# Reading the interface between a minibinder and a YhcG N-terminal domain protein

The target, from a bacterial YhcG N-terminal domain-containing protein: MKKEEANKDEQFYTEIRQIIETARNNAIRSVDFSRVQMYWLLGKRIFEEEQQGKDRADYGAYLIRNLAEELTPLYGSGFSVRQLEQSRRFYRMYPIANALRSQLNWTQYRLLIQKK

The starting minibinder, 72 residues long: SEMGEDALAQLLIVVGAFREYLHSVKSPEIKRELREAFDRSEEIEAAPEIDVEAADSAFHRIMNLMRRAKNQ

Computed backbone of the complex, before any changes:
């Protein structure tokens, strides 16, 4: 009775972990760098908003701080002030989506450039 | 420098994007190498000056490791 209940609990937690691992494996198999694209889009939207408020001192820092406070409880730690600041800079580096796609193939491009 | 700051930004973007997938990486070797690359990225970020070659190398390694992890 006690041993059967403990074995049932182990089975339950095993099944829970399997569900989680299956979802994670599906995400990694379909990795198309969508989180990199997400950070680029966040950076774009932050930059655009900053341009609308640039007559206000420190609007950019205010905006990013408030976003981090709003997003972290909803989506977790990947939306810190630092991450959002880097996202804004990342967009400024690649303001055209095709440039971002080319960067995701960086290994082949770098080998070609460095050979010269 | 702008080049150094650009290199660091793209490194930290891919670290932030891919750290949550580390648990889903099946290969123990690739998982270990990714963990090492993420740790190296922290060292590069913490340094008093941006080592552009180190940041670029770390970015390159993370991108290659993630591509290999996807193909498993």
């Amino acid at each position: 009775m006690k041993k059967e209940e403990a074995n049932k609990d182990e089975q339950f937690y095993t099944e829970i972990r399997q569900i989680i691992e299956t979802a994670r494996n599906n995400a990694i198999r379909s990795v198309d760098f969508s989180r990199v694209q997400m950070y680029w889009l966040l950076g774009k939207r932050i930059f655009e908003e900053e341009q609308q408020g640039k007559d206000r001192a420190d609007y950019g820092a205010y905006l990013i701080r408030n976003l981090a406070e709003e997003l972290t409880p909803l989506y977790g730690s990947g939306f810190s002030v630092r991450q959002l600041e880097q996202s804004r800079r990342f967009y400024r580096m690649y303001p055209i989506a095709n440039a971002l796609r080319s960067q995701l193939n960086w290994t082949q491009y770098r080998l070609l450039i460095q050979k010269k | 420098s702008e080049m150094g700051e650009d290199a660091l930004a793209q490194l930290l973007i891919v670290v932030g994007a891919f750290r949550e997938y580390l648990h889903s990486v099946k290969s123990p070797e690739i998982k270990r190498e990714l963990r090492e690359a993420f740790d190296r990225s922290e060292e590069i970020e913490a340094a008093p000056e941006i080592d552009v070659e180190a940041a670029d190398s770390a970015f390159h390694r993370i991108m290659n490791l993630m591509r290999r992890a996807k193909n498993q």

The site combined positive charge with hydrophobic surface. Along the binder's first helix, Glu2 and Asp6 formed salt bridges with target Arg89, Ile13 lay against target Tyr39 and Phe90, and Ala17 and Phe18 met target Val36. The second and third helices added further contacts.

All structures and outcomes here were computed, and none was tested by experiment. Each variant was built on and compared with the template, meaning the best design so far. Substituted positions always belong to the binder.

## Variant 1: Ile13 and Ala17

Relative to the template, a design with asparagine in place of Ile13 and leucine in place of Ala17 was predicted to bind worse. Ile13 had nestled among target Tyr39, Gln86, Ser87 and Phe90, and Ala17 against target Arg35, Val36 and Tyr39. No reliable bound structure emerged. Polar asparagine may have suited the aromatic rings poorly, or leucine may have needed too much room.

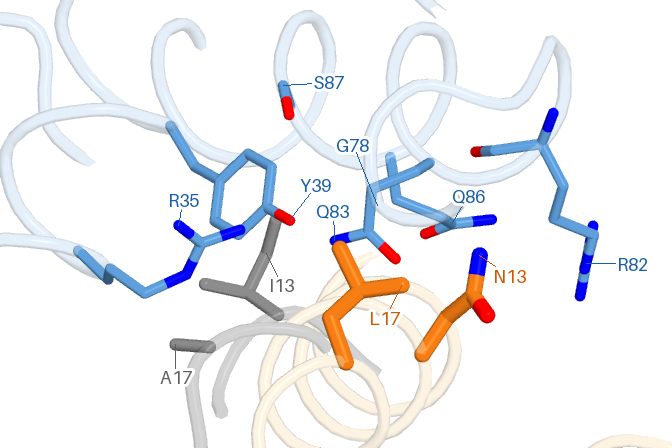
Asparagine at 13 and leucine at 17, overlaid on the template's pose near target Arg35, Tyr39 and Gln86, with old side chains gray, new ones orange and target residues blue. Each close-up shows one of several predicted models, with close polar atoms joined by dashes; only those that persist from model to model count as bonds in the text.

## Variant 2: Glu5 and Gln10

Glutamine in place of Glu5 and lysine in place of Gln10 were modelled as a roughly neutral change. Gln5 still leaned on target Arg89. Lys10 stayed against target Met93 and Tyr94 but lost glutamine's hydrogen bond to Tyr94 and its contact with Phe90, while binder Phe59 left target Gln103. Those interactions appeared dispensable or replaceable, and the template was kept.

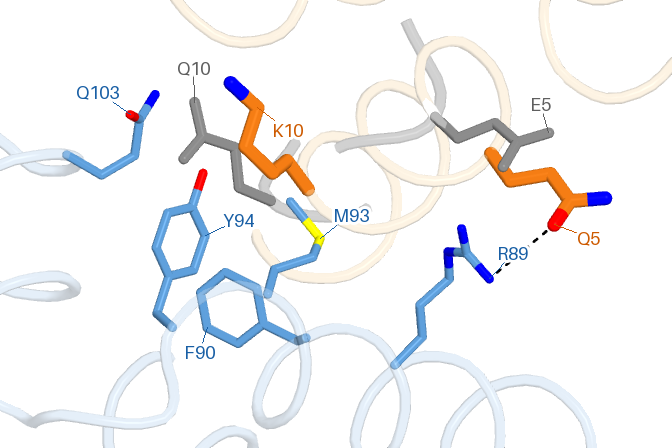
Lysine at 10 and glutamine at 5, with target Arg89, Phe90, Met93 and Tyr94.

## Variant 3: Glu5 and Arg35

With arginine in place of Glu5 and glutamate in place of its own Arg35, the binder was expected to grip about as tightly as the template. Arg5 rested on target Arg89 despite their like charges, position 35 made no lasting target contact either way, and binder Phe59 again left target Gln103. Charge at position 5 seemed to matter little. Neither substitution was kept.

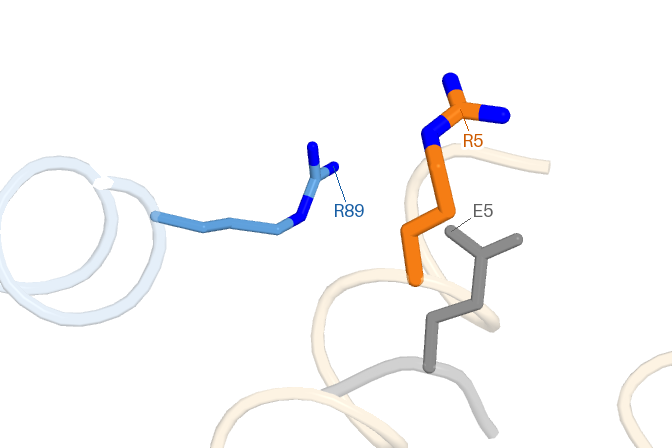
Arginine at 5 beside target Arg89.

## Variant 4: Ala17 and Asp56

The predicted effect of glutamate in place of Ala17 and tyrosine in place of Asp56 was weaker binding. Asp56 had made no consistent target contact, so suspicion fell on position 17. A carboxylate is costly to strip of water, and it may have fitted poorly beside target Val36 and Tyr39, although the variant's placement was too uncertain to confirm this.

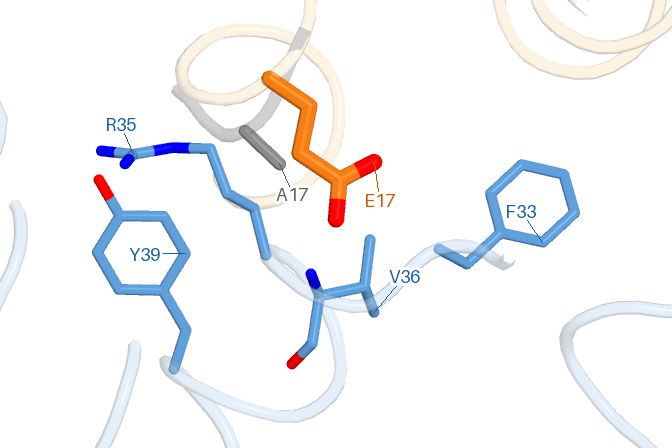
Glutamate at 17, overlaid on the template's pose near target Arg35, Val36 and Tyr39.

## Variant 5: Val14 and Glu45

In the prediction, phenylalanine in place of Val14 and aspartate in place of Glu45 weakened binding. Val14 had only grazed target Val36, while Glu45 had formed a salt bridge with target Arg82. The new contacts were unresolved. The ring might have crowded the interface, or the shorter acid might have fallen short of its partner.

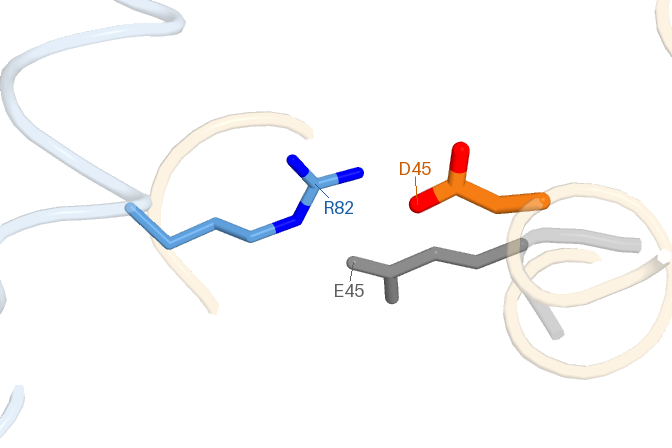
Aspartate at 45, overlaid on the template's pose beside target Arg82.

## Variant 6: Gln10 and Ile13

Methionine in place of Gln10 and histidine in place of Ile13 amounted to a predicted setback. The binder could not be placed with confidence. Methionine cannot reproduce glutamine's hydrogen bond to target Tyr94, but variant 2 had lost that bond harmlessly. The likelier problem was a polar ring where isoleucine had met target Tyr39 and Phe90.

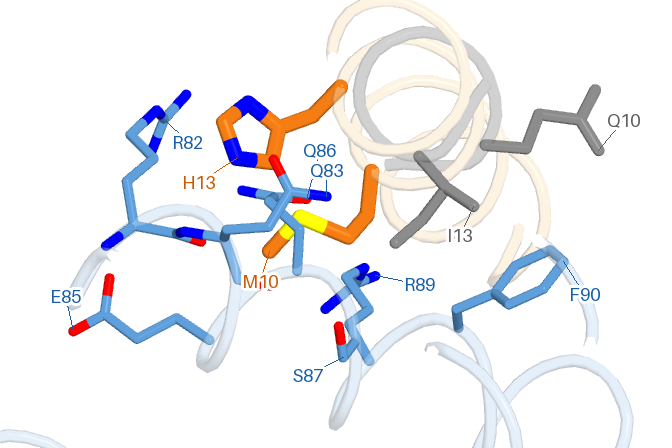
Methionine at 10 and histidine at 13, overlaid on the template's pose near target Gln86, Ser87 and Phe90.

## Variant 7: Glu2 and Ala17

Compared with the template, a design with lysine in place of Glu2 and leucine in place of Ala17 was predicted to bind less well. Its position on the target was unclear, but both substitutions were plausible causes. Lysine reversed the charge that had paired with target Arg89, and leucine again added bulk where a methyl group had sufficed.

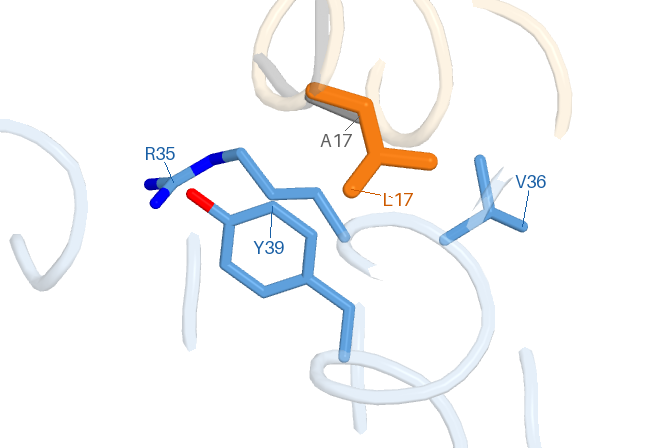
Leucine at 17, overlaid on the template's pose near target Arg35, Val36 and Tyr39.

## Variant 8: Gly16 and Lys70

Histidine in place of Gly16 and methionine in place of Lys70 gave a poorer binder in the model. Gly16 had skimmed target Arg35, Tyr39 and Gln83, and Lys70 had rested on target Val31. There may have been little room for a ring at 16, but without a dependable structure the cause stayed open.

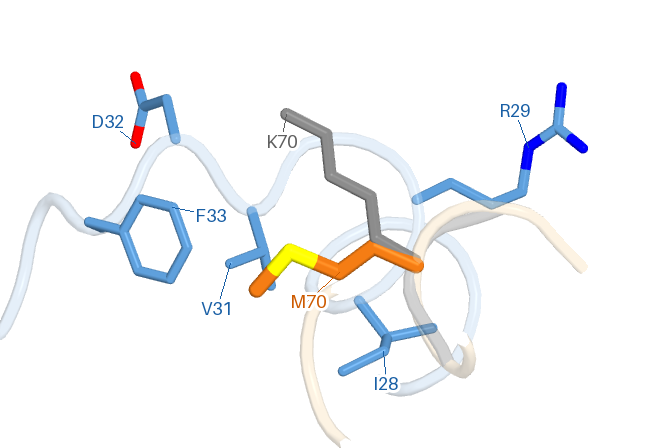
Methionine at 70, overlaid on the template's pose near target Val31, Asp32 and Phe33.

## Variant 9: Asp6 and Lys26

Once serine stood in place of Asp6 and tyrosine in place of Lys26, the expected grip was looser than the template's. Asp6 had paired with target Arg89 and touched Met93, whereas Lys26 sat in a loop with no regular target partner. Losing the salt bridge was the simplest reading, though the new interface was poorly defined.

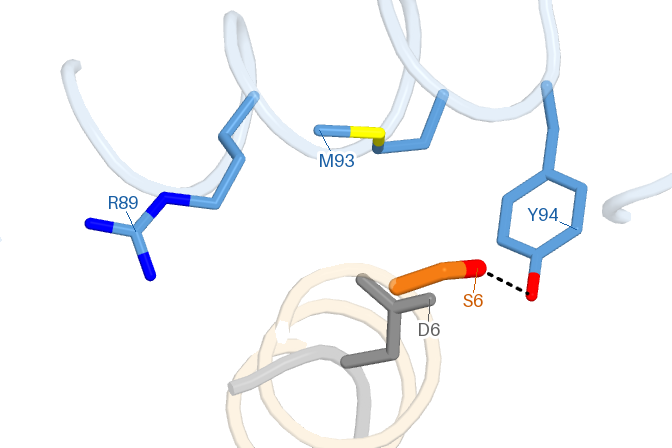
Serine at 6, with target Arg89, Met93 and Tyr94.

## Variant 10: Ala9 and Gln10

The computed effect of histidine in place of Ala9 and methionine in place of Gln10 was weaker binding. Ala9 had sat directly against target Arg89, where a ring could have pushed the helix away. No convincing complex emerged, however, and methionine at 10 had now featured in two setbacks, so it could not be cleared.

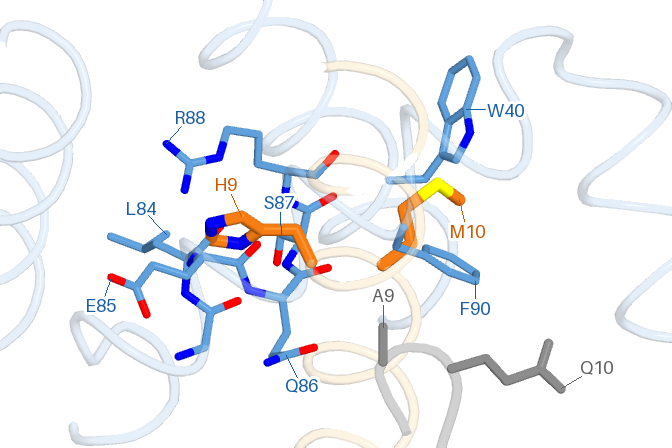
Histidine at 9 and methionine at 10, overlaid on the template's pose near target Gln86, Ser87 and Phe90.

## Variant 11: Glu5 and Val14

As modelled, proline in place of Glu5 and isoleucine in place of Val14 made binding weaker. Position 5, beside target Arg89, had accepted glutamine and arginine, but proline lacks a backbone amide hydrogen and may have disturbed the helix. With the bound geometry uncertain, extra bulk near target Val36 remained another possibility.

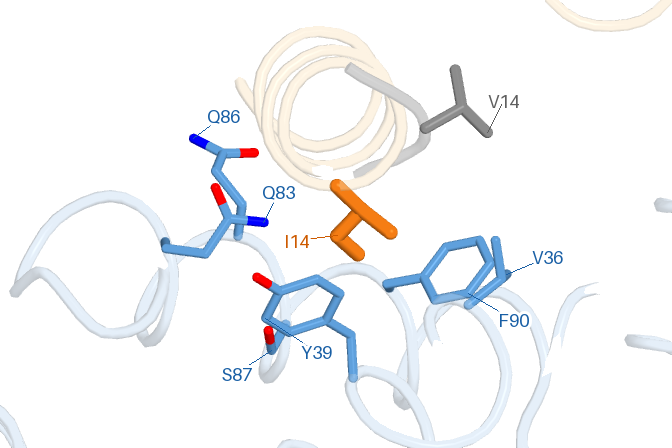
Isoleucine at 14, overlaid on the template's pose near target Val36, Tyr39 and Phe90.

## Variant 12: Ile13 and Phe18

For leucine in place of Ile13 and methionine in place of Phe18, the predicted result was a setback. Ile13 had fitted against target Tyr39 and Phe90, and Phe18 against target Phe33 and Val36. Both replacements were hydrophobic, yet the model found no trustworthy fit, suggesting that shape mattered at one or both positions.

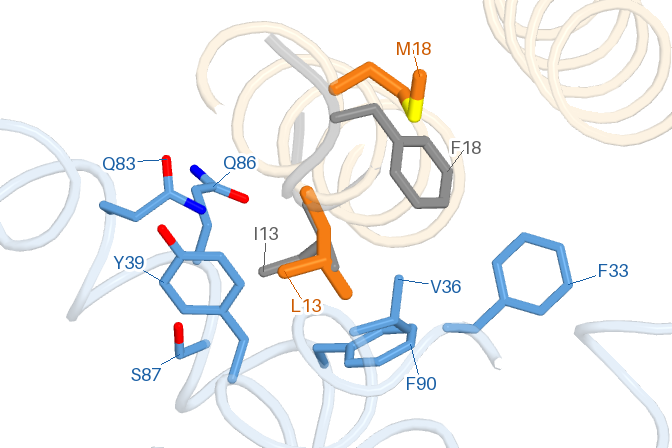
Leucine at 13 and methionine at 18, overlaid on the template's pose near target Phe33, Val36, Tyr39 and Phe90.

## Variant 13: Ala17 and Phe59

Against the template, a design with tyrosine in place of both Ala17 and Phe59 was predicted to bind worse. Phe59, which had touched target Gln103, gained only a hydroxyl, while position 17 gained a whole ring near target Val36 and Tyr39. Crowding at 17 seemed likelier, though the new contacts could not be established. The starting design remained the template.

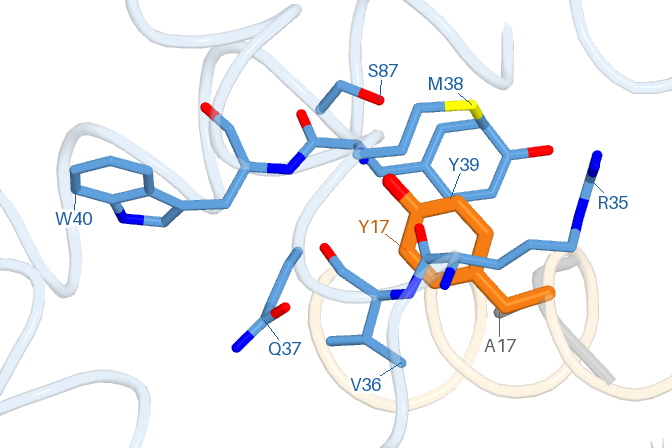
Tyrosine at 17, overlaid on the template's pose near target Arg35, Val36 and Tyr39.

## Variant 14: Gln10 and Ser24

Alanine in place of Gln10 and leucine in place of Ser24 gave a far better binder in the model. Ala10 tucked against target Phe90 and Tyr94, giving up the hydrogen bond and the Met93 contact. Ser24 had lacked a stable partner, but Leu24 reached target Arg24, Ala27 and Ile28.

The binder also shifted. Glu2 gained a salt bridge with target Arg92, and Asp6 settled against target Arg89 and Arg92, while binder Leu12, Ile13 and Ala17 left target Gln86, Ser87 and Arg35, respectively. Alanine may have allowed a closer approach and leucine may have extended the hydrophobic contact, but their contributions could not be separated. This variant became the template.

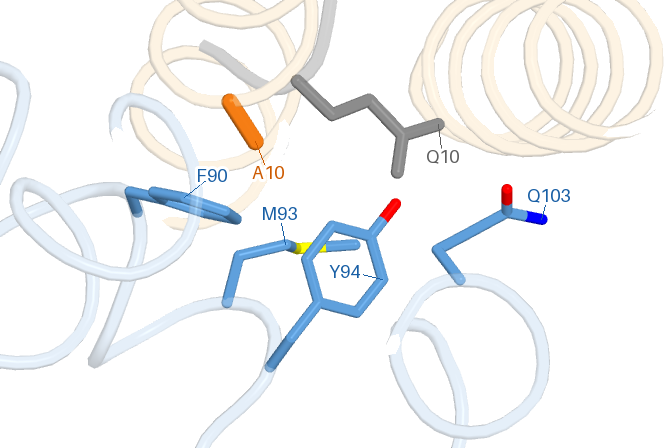
Alanine at 10, with target Phe90, Met93 and Tyr94.

## Variant 15: His60 and Lys70

With leucine in place of His60 and arginine in place of Lys70, the binder was expected to grip far more loosely than the new template. In that template, His60 had met target Tyr94, and Lys70 had lain along target Arg29 and Phe33. The variant had no well-defined placement. Losing histidine's flat ring or adding arginine's broader tip might have unseated the third helix.

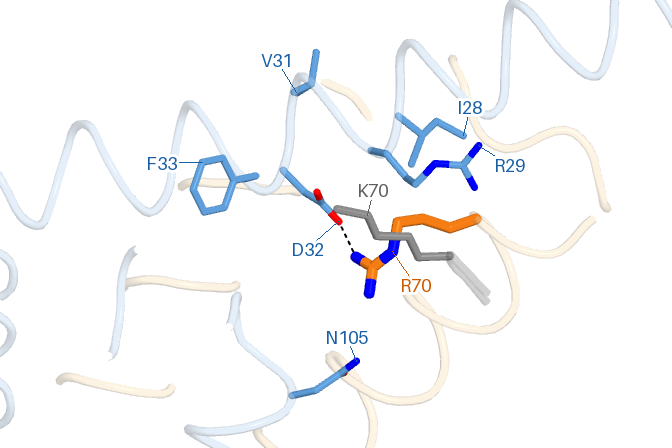
Arginine at 70, with target Arg29, Val31 and Phe33.

## Variant 16: Met3 and Met63

The predicted effect of glutamate in place of Met3 and leucine in place of Met63 was much weaker binding. Met3 had brushed target Met93, and Met63 had pressed on target Phe33. Branched leucine may have followed that ring less well than flexible methionine, or another acid may have been unwelcome at 3. The modelled complex was too uncertain to tell.

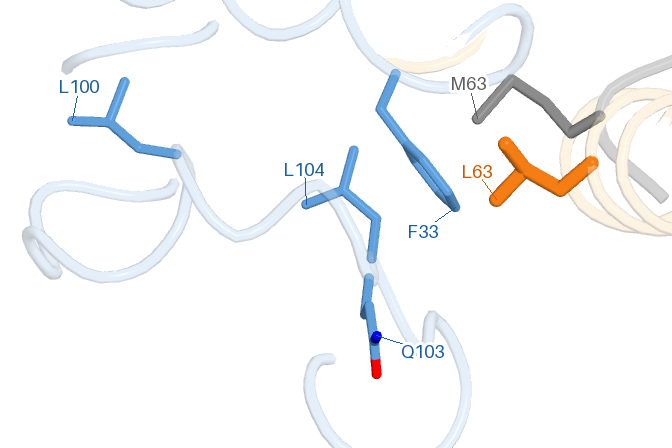
Leucine at 63, with target Phe33, Leu100, Gln103 and Leu104.

## Variant 17: Tyr21 and Arg67

In the prediction, glutamine in place of Tyr21 and glutamate in place of Arg67 made binding far stronger. Tyr21 had rested on target Val31, whereas Gln21 formed a hydrogen bond to the backbone of target Asp32. Loops often leave backbone groups available for such pairing. Position 67 only grazed target Phe33, before and after.

Binder Met3, Ala17 and Leu24 gained packing with target Met93, Arg35 and Ser30, respectively. Binder Phe18 left target Val31, Leu24 left target Ala27, and His23 lost a backbone hydrogen bond to target Arg24. Gln21 offered the more visible explanation, but the charge reversal at 67 could also have helped near this arginine-rich site. Both substitutions were kept.

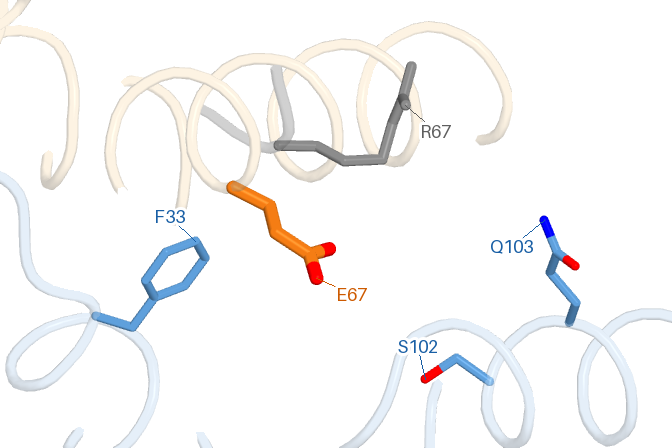
Glutamate at 67, with target Phe33, Ser102 and Gln103.

## The resulting design

The best design overall was variant 17: SEMGEDALAALLIVVGAFREQLHLVKSPEIKRELREAFDRSEEIEAAPEIDVEAADSAFHRIMNLMERAKNQ

It carried alanine in place of Gln10, glutamine in place of Tyr21, leucine in place of Ser24 and glutamate in place of Arg67. Its interface was modelled with confidence, and it was predicted to bind far better than the start.

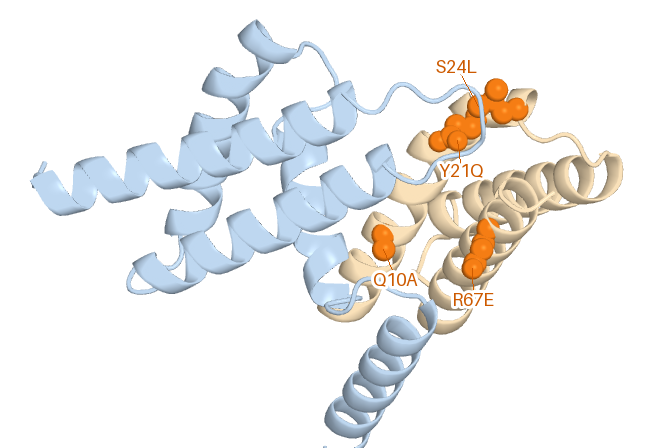
The whole final complex, with the target pale blue, the binder pale orange and side chains that differ from the start as orange spheres.

## What this target wants

The predictions favored a first helix with an acidic start and a closely fitted hydrophobic middle. Binder Glu2 and Asp6 paired with target Arg89 and Arg92, branched Ile13 met target Tyr39 and Phe90, and aromatic Phe18 met target Phe33 and Val36. Small alanines at 9, 10 and 17 completed that face.

Toward the target's loop around Val31, the favored binder offered a hydrogen-bonding glutamine at 21 and a hydrophobic leucine at 24. Its third helix set the rings of Phe59 and His60 against target Tyr94, and the flexible chains of Met63, Met66 and Lys70 against target Phe33, with an acid nearby at 67.

The predictions argued against extra bulk at binder positions 9, 14, 16 and especially 17, polar residues at 13, proline at 5, and loss of the acids at 2 and 6. Even conservative substitutions at 13, 18, 63 and 70 featured in setbacks. Because substitutions always came in pairs, each preference is an inference, best supported where it recurred: isoleucine at 13 and alanine at 17.